A minibinder against flavin reductase, swap by swap

The starting design is a 65-residue minibinder that meets its target, flavin reductase, mainly through two helices and the acidic loop that follows them.

Target sequence: MTVTAAARSQSGPRAGGAGPRARGRDRRALTHLASPVSVLTVSHRGRPHGTTVSTVTAVSREPLLLGACLRAGSSFAELAAAEGRFTVNVLDASQERIARWFADSARPDGDPQFAGLTQGTDPYTGAPLLHGALAHYTCRVFGTPRVGDHDVLLGQVTHTAVHDGDPLLSYAGGLFAGPLRPASAA

Starting binder: MSKNHKNETFEEFDARLDRLEARALSKGVSEEDINKLFTAAILASDGDEISSDDVFDDYLGPDDD

In silico complex, binder last:
Amino acid sequence: MTVTAAARSQSGPRAGGAGPRARGRDRRALTHLASPVSVLTVSHRGRPHGTTVSTVTAVSREPLLLGACLRAGSSFAELAAAEGRFTVNVLDASQERIARWFADSARPDGDPQFAGLTQGTDPYTGAPLLHGALAHYTCRVFGTPRVGDHDVLLGQVTHTAVHDGDPLLSYAGGLFAGPLRPASAA
Amino acid sequence: MSKNHKNETFEEFDARLDRLEARALSKGVSEEDINKLFTAAILASDGDEISSDDVFDDYLGPDDD
């Protein structure tokens, strides 16, 4: 049988390879870390700005810290460091288009970025507070250590609000919205 | 490369995304793959900016139009 070596066998496993394609596959594998999607907001000198992240995580219980990973040179990280405070808007399952807006390069700067959105102001940070979010965390900037090609924006959590809803989640290359089932409900 | 949508409102952006998704569906892209395109754009942003048009164009290939 002479036709068992299909063209697909030419892309067989690459043992021990650490080249660019292997790193690309490894980075894609990290998307199996299910993560909530959030929008970070700040207002500095009366100019508001928001950015979408999928990297918010709890870091410390005492002091109460969270962290978010931002590409080095991020405008958000610079503004948050200069202002000293920012707000985390943990997105609800209904807010997929909000998540895309704050990641999109076409969004305007300043007040127009938030025009037409249902929002308030976080009284503790001065930052936009996105209504409809699953949770809001008010943060004081704790630090912005550089790690590889990212900055970790560390925030000390000073105030929290939690609302009814379901999370917007990233997982395995997809974005998921909807009610979660308890793990025991099979 | 990237199309200029400066001063776009959220409502105009939302409509533009509807059109991008409709174009992808008309070319036979599944809703699952459209979801993955959207998620890829969010994951690549990390406080940087991504053009939604470029994400769809890179996936679908150059439109002859």

All structures and outcomes here come from a computer model of the interface, with nothing measured in a lab.

On the binder's first helix, Phe10 and Phe13 lie against target Trp101, while acidic side chains pair with target Arg97 and Arg100. The second helix runs past target Gly173 to Leu175 and sets binder Ile42 against target Thr52 and Ala99. The loop reaches target Arg71, Ser105, Arg107 and His150. Each mutant is built from, and compared with, the best design so far, called the reference.

Q: What happens on changing asparagine 35 to histidine, in the binder's second helix?

A: Predicted affinity decreases. Asn35 touches target Gly174 and Leu175 and hydrogen bonds to the Leu175 backbone. Histidine keeps that bond and adds one to target Glu96, but loses touch with Gly174. The ring may fit less well, though the contacts do not clearly explain the loss.

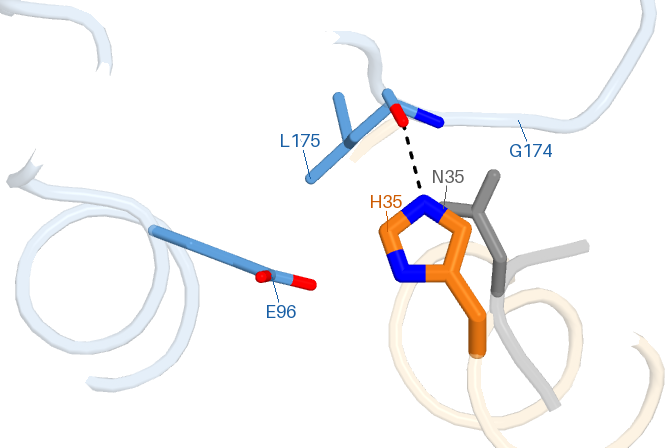
Asparagine 35 to histidine, with the old side chain in gray, the new one in orange, and target Glu96, Gly174 and Leu175 in blue. Only one of the repeated predictions is pictured each time, with dashes for its possible hydrogen bonds; the text goes by what most predictions agree on, which may be fewer bonds.

Q: How does phenylalanine 13 to asparagine fare together with aspartate 48 to asparagine?

A: This mutant comes out behind in the prediction. On the first helix, Phe13 covers target Arg100, Trp101 and Asp104, whereas asparagine reaches only Trp101. In the loop, Asn48 still touches target Arg71 but lacks the charge for a salt bridge. Either loss could be responsible.

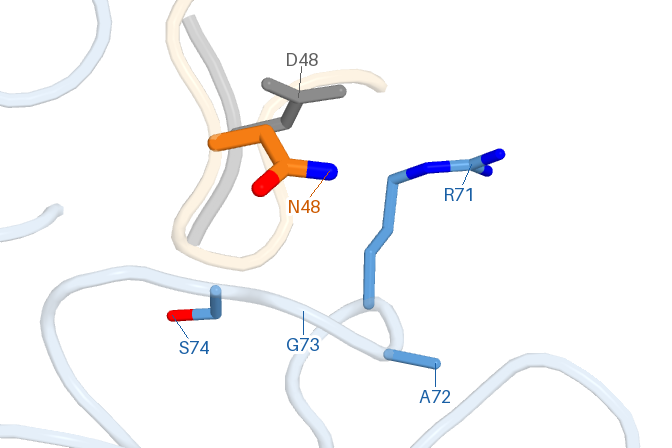
Aspartate 48 to asparagine, with target Arg71, Ala72, Gly73 and Ser74.

Q: What about aspartate 14 to serine, in the first helix?

A: Predicted affinity is essentially unchanged, and the reference stays. Serine replaces the salt bridge to target Arg97 with a hydrogen bond, which suggests that a negative charge is dispensable here.

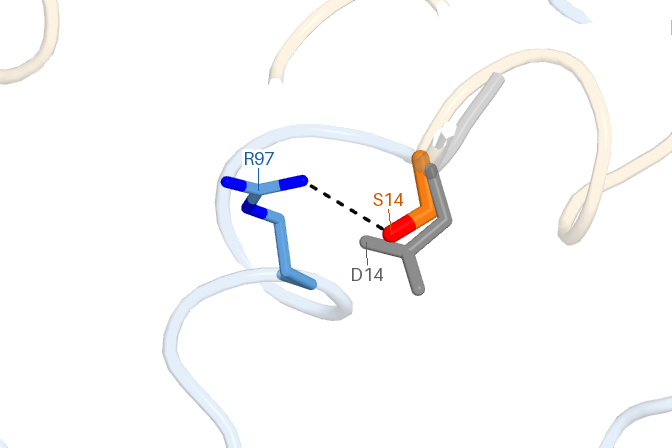
Aspartate 14 to serine, beside target Arg97.

Q: What follows from alanine 41 to valine, in the second helix?

A: Predicted affinity increases, and Val41 enters the reference. Alanine has no lasting contact with the target, while valine's branched side chain reaches target Ala103, probably filling a small nonpolar gap. Elsewhere, binder Lys6 gains contacts along target Ser105 to Arg107, and binder Glu21 loses its salt bridge to target Arg97.

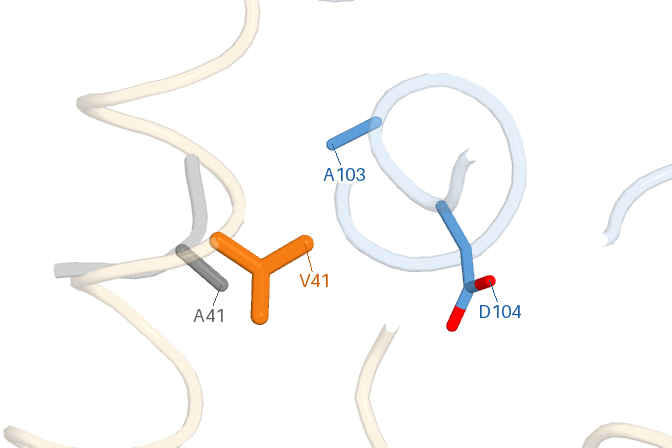
Alanine 41 to valine, with target Ala103 and Asp104.

Q: Next door, what does isoleucine 42 to serine do?

A: It is strongly disfavored by the calculation. In the reference, Ile42 nestles among target Thr52, Ala99, Ala103 and Leu175. Small, polar serine only grazes that surface, so the swap probably empties a central hydrophobic site.

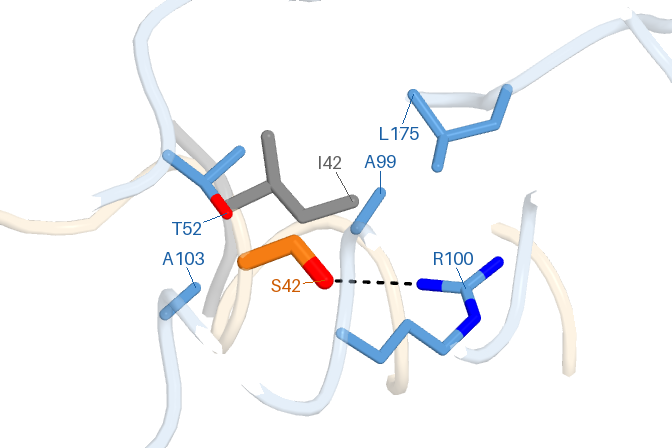
Isoleucine 42 to serine, among target Thr52, Ala99, Arg100, Ala103 and Leu175.

Q: How does asparagine 35 to glycine compare with the reference?

A: The mutant comes out behind in the prediction. Without a side chain, the position loses its hydrogen bond to the backbone of target Leu175, and glycine may also loosen the helix. Taken with the histidine result, this suggests that both the size and the bonding of asparagine suit the spot.

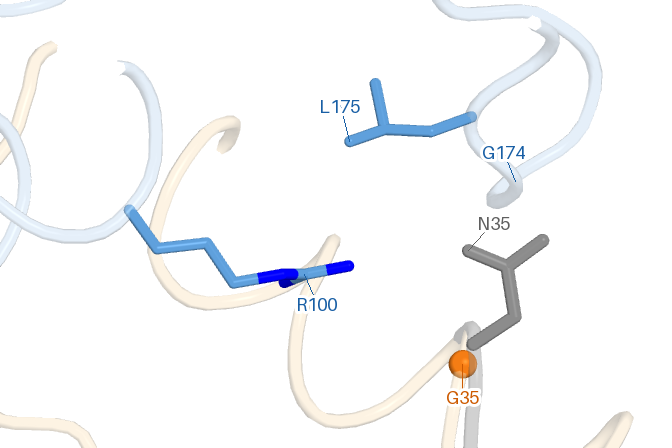
Asparagine 35 to glycine, with target Arg100, Gly174 and Leu175.

Q: What is the effect of isoleucine 42 to alanine combined with isoleucine 50 to leucine?

A: Predicted affinity decreases. Of the patch that Ile42 covers, alanine only brushes target Ala103. In the loop, Leu50 preserves the backbone hydrogen bond to target Ser105. Lost packing at position 42 is the likelier cause, as with serine, but this mutant does not separate the swaps.

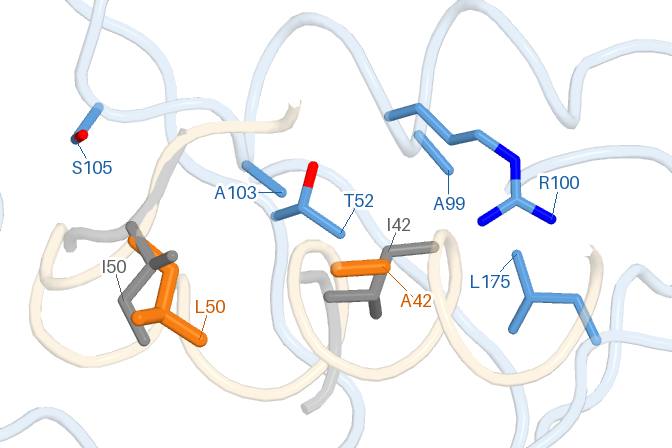
Isoleucine 42 to alanine and isoleucine 50 to leucine, with target Thr52, Ala99, Ala103, Ser105 and Leu175.

Q: In the first helix, what comes of phenylalanine 10 to methionine plus aspartate 14 to glutamine?

A: The pair comes out about level in the prediction and is not kept. Met10 retains contact with target Arg97, Trp101 and Leu117, giving up Ile98. Gln14 rests against target Arg97 without a salt bridge, another sign that this charge pair is optional.

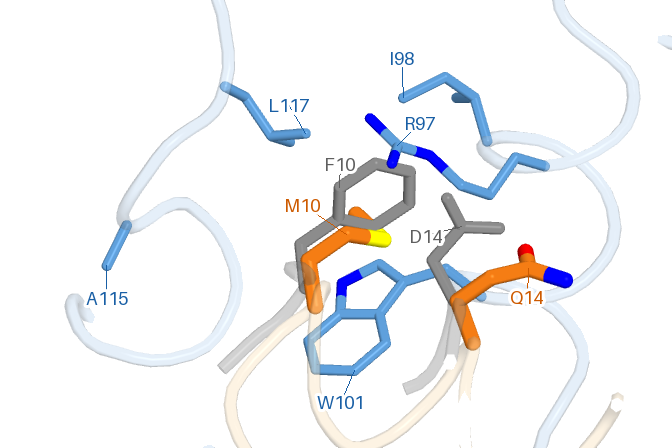
Phenylalanine 10 to methionine and aspartate 14 to glutamine, with target Arg97, Ile98, Trp101 and Leu117.

Q: What happens with phenylalanine 38 to tryptophan, in the second helix?

A: Predicted affinity decreases sharply. Either ring lies against target Arg100, but with tryptophan, binder Val41 loses target Ala103, and binder Ile42 loses target Thr52 and Ala103. The larger ring seems to prop the neighboring turn of helix away from the target.

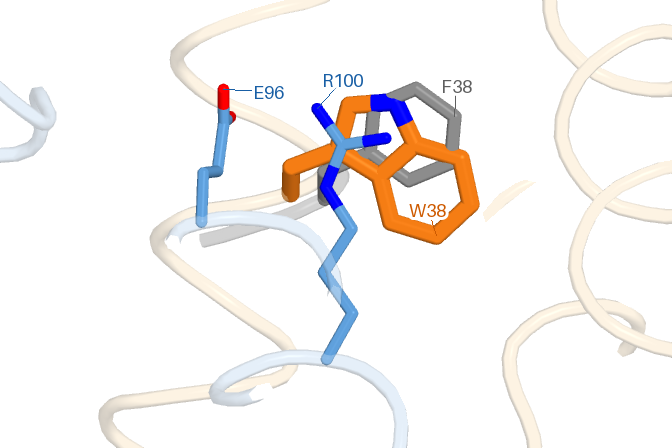
Phenylalanine 38 to tryptophan, with target Glu96 and Arg100.

Q: And phenylalanine 38 to aspartate?

A: This swap is disfavored by the calculation. Aspartate gains a salt bridge to target Arg100 but sits near the negative charge of target Glu96. That repulsion, along with the missing aromatic surface, may outweigh the new pairing.

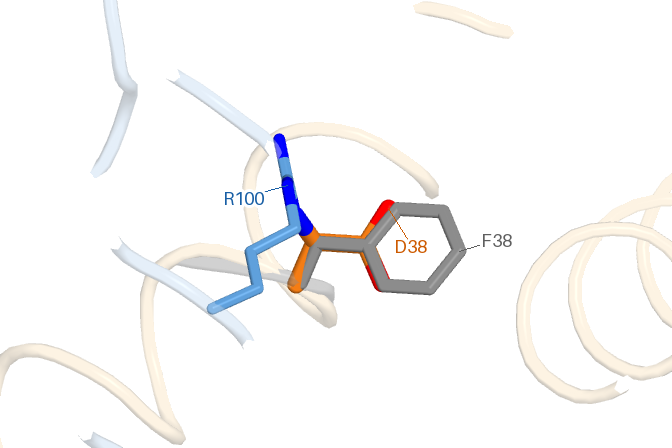
Phenylalanine 38 to aspartate, beside target Arg100.

Q: How does phenylalanine 13 to methionine fare together with serine 45 to aspartate?

A: The mutant comes out ahead in the prediction, and both swaps join Val41 in the reference. In the loop, Ser45 only skims target Thr52 and Ala103, whereas Asp45 hydrogen bonds to target His150. Binder Asp46 also gains a salt bridge to target Arg71. Met13 keeps target Trp101 but drops Arg100 and Asp104. The new loop contacts are a plausible explanation, but neither swap is tested alone.

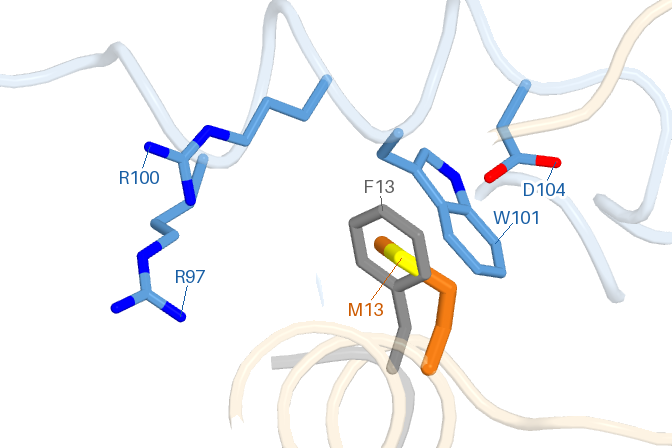
Phenylalanine 13 to methionine, with target Arg97, Arg100, Trp101 and Asp104.

Q: What does aspartate 14 to lysine do?

A: Predicted affinity decreases. Lysine still touches target Arg97, but the salt bridge is gone. Since neutral serine and glutamine are tolerated here, the likely trouble is a positive charge beside the arginine.

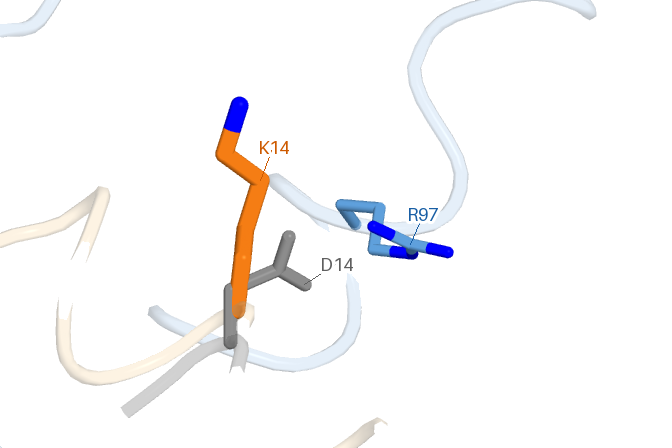
Aspartate 14 to lysine, beside target Arg97.

Q: In the loop, what follows from glycine 47 to lysine?

A: The calculation disfavors it. The backbone hydrogen bond to target Arg107 survives, and lysine adds contact with target Ala103 and a hydrogen bond to the backbone of target Thr52. However, binder Ile42 loses touch with Thr52, so the new side chain may be intruding on existing packing.

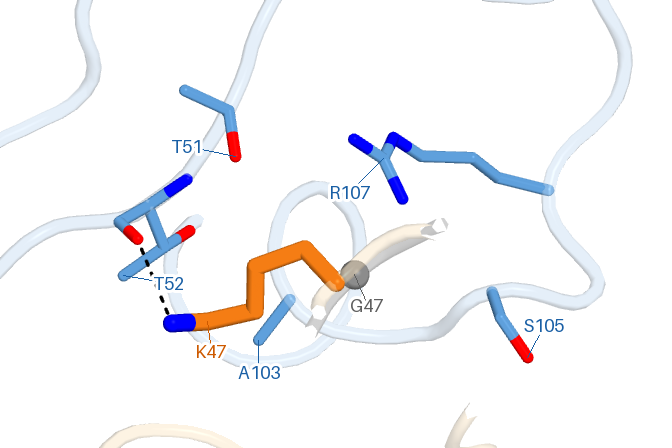
Glycine 47 to lysine, with target Thr52, Ala103, Ser105 and Arg107.

Q: What about glutamate 49 to glutamine, further along the loop?

A: It comes out behind in the prediction. Both residues make only glancing contact with target Ser105, so their own contacts do not explain the result. Binder Gly47 loses its backbone bond to target Arg107, hinting that the negative charge helps position the loop.

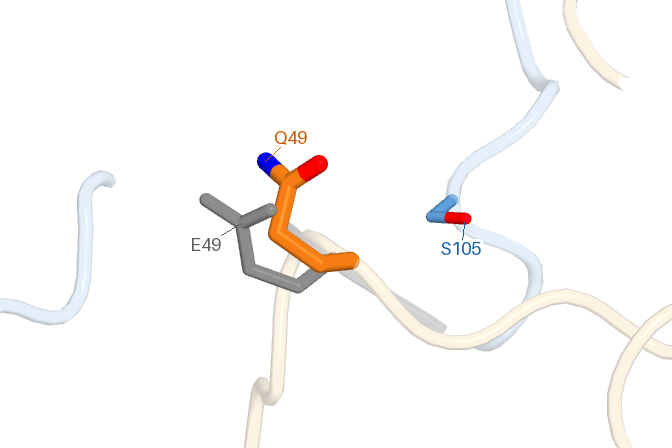
Glutamate 49 to glutamine, beside target Ser105.

Q: How does glycine 47 to tyrosine compare with the reference?

A: It falls far behind in the prediction. Tyrosine reaches target Val53, but the backbone bond to target Arg107 disappears, as does the bond from binder Asp45 to target His150. With lysine also disfavored, the loop appears to need glycine's small size or backbone freedom.

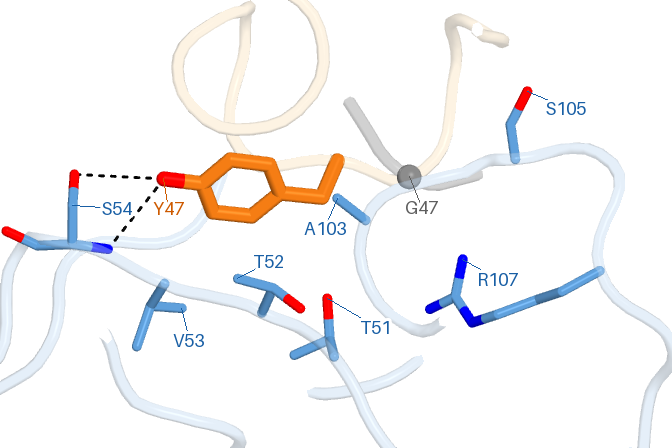
Glycine 47 to tyrosine, with target Thr52, Val53, Ala103 and Arg107.

Q: What does aspartate 14 to methionine do?

A: The swap is favored by the calculation and enters the reference. Methionine gives up the salt bridge but stays against target Arg97 and also reaches target Trp101. A flexible nonpolar chain can cover both an arginine's stem and an aromatic ring, which may explain a gain not seen with serine, glutamine or lysine. Binder Asp48 also picks up contact with target Ser75.

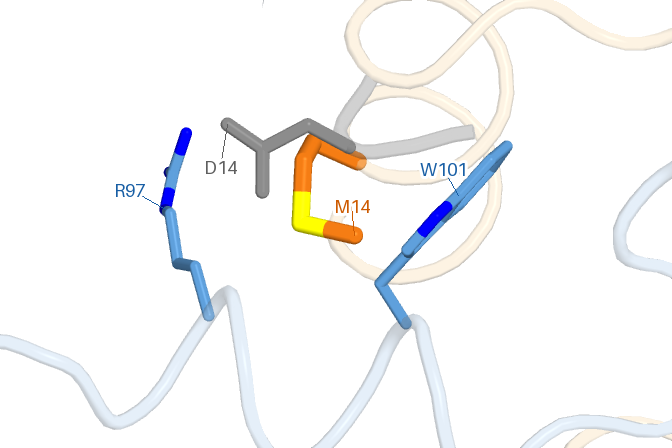
Aspartate 14 to methionine, with target Arg97 and Trp101.

Q: What comes of aspartate 48 to asparagine plus glutamate 49 to aspartate?

A: Predicted affinity decreases. Asp48 hydrogen bonds to the side chain and backbone of target Ser75, while Asn48 merely brushes target Arg71 and Ser105. Binder position 49 stays marginal. The loop appears to shift, as binder Asp46 trades target Arg71 for Thr51 and binder Gly47 loses target Arg107. Either swap could contribute.

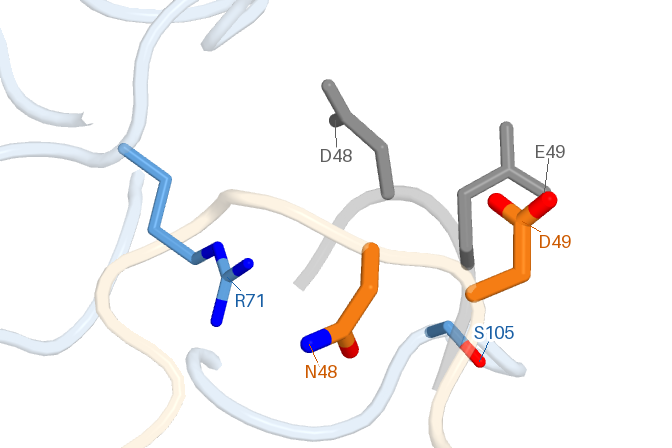
Aspartate 48 to asparagine and glutamate 49 to aspartate, with the old binder overlaid on the new pose, near target Arg71 and Ser105.

The best design overall carries Met13, Met14, Val41 and Asp45. It comes out far ahead of the start in the prediction, and its interface is modelled with confidence.

Final binder: MSKNHKNETFEEMMARLDRLEARALSKGVSEEDINKLFTAVILADDGDEISSDDVFDDYLGPDDD

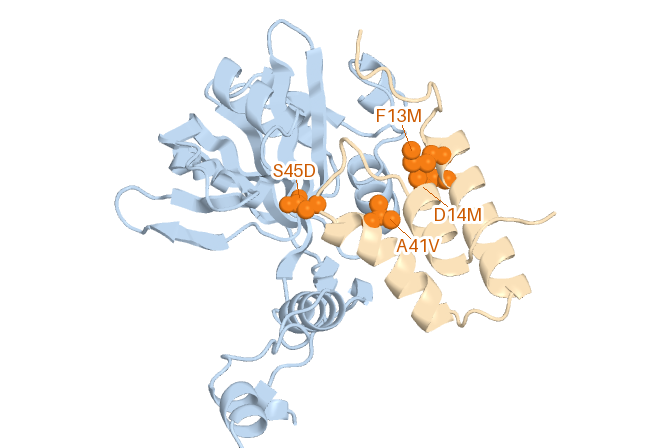
The whole final complex, with the target in pale blue, the binder in pale orange, and side chains that differ from the start as orange spheres.

Against this target, the predictions favor a closely fitted second helix. Binder Ile42 supplies hydrophobic bulk against target Thr52 and Leu175, binder Val41 reaches target Ala103, binder Phe38 lies on target Arg100, and binder Asn35 bonds to the backbone of target Leu175. They disfavor small side chains at 42, tryptophan or aspartate at 38, and histidine or glycine at 35.

On the first helix, they favor nonpolar side chains at binder positions 10, 13 and 14, gathered around target Trp101, with binder Asp18 left to pair with target Arg97. Position 14 needs no negative charge, but a positive one is best avoided.

In the loop, they favor acidic residues around a glycine: binder Asp45, Asp46 and Asp48 face target His150, Arg71 and Ser75 respectively, with binder Gly47 and Glu49 retained. Mutants that remove charge at 48 or 49 or add bulk at 47 have lower predicted affinity, even when they create new contacts.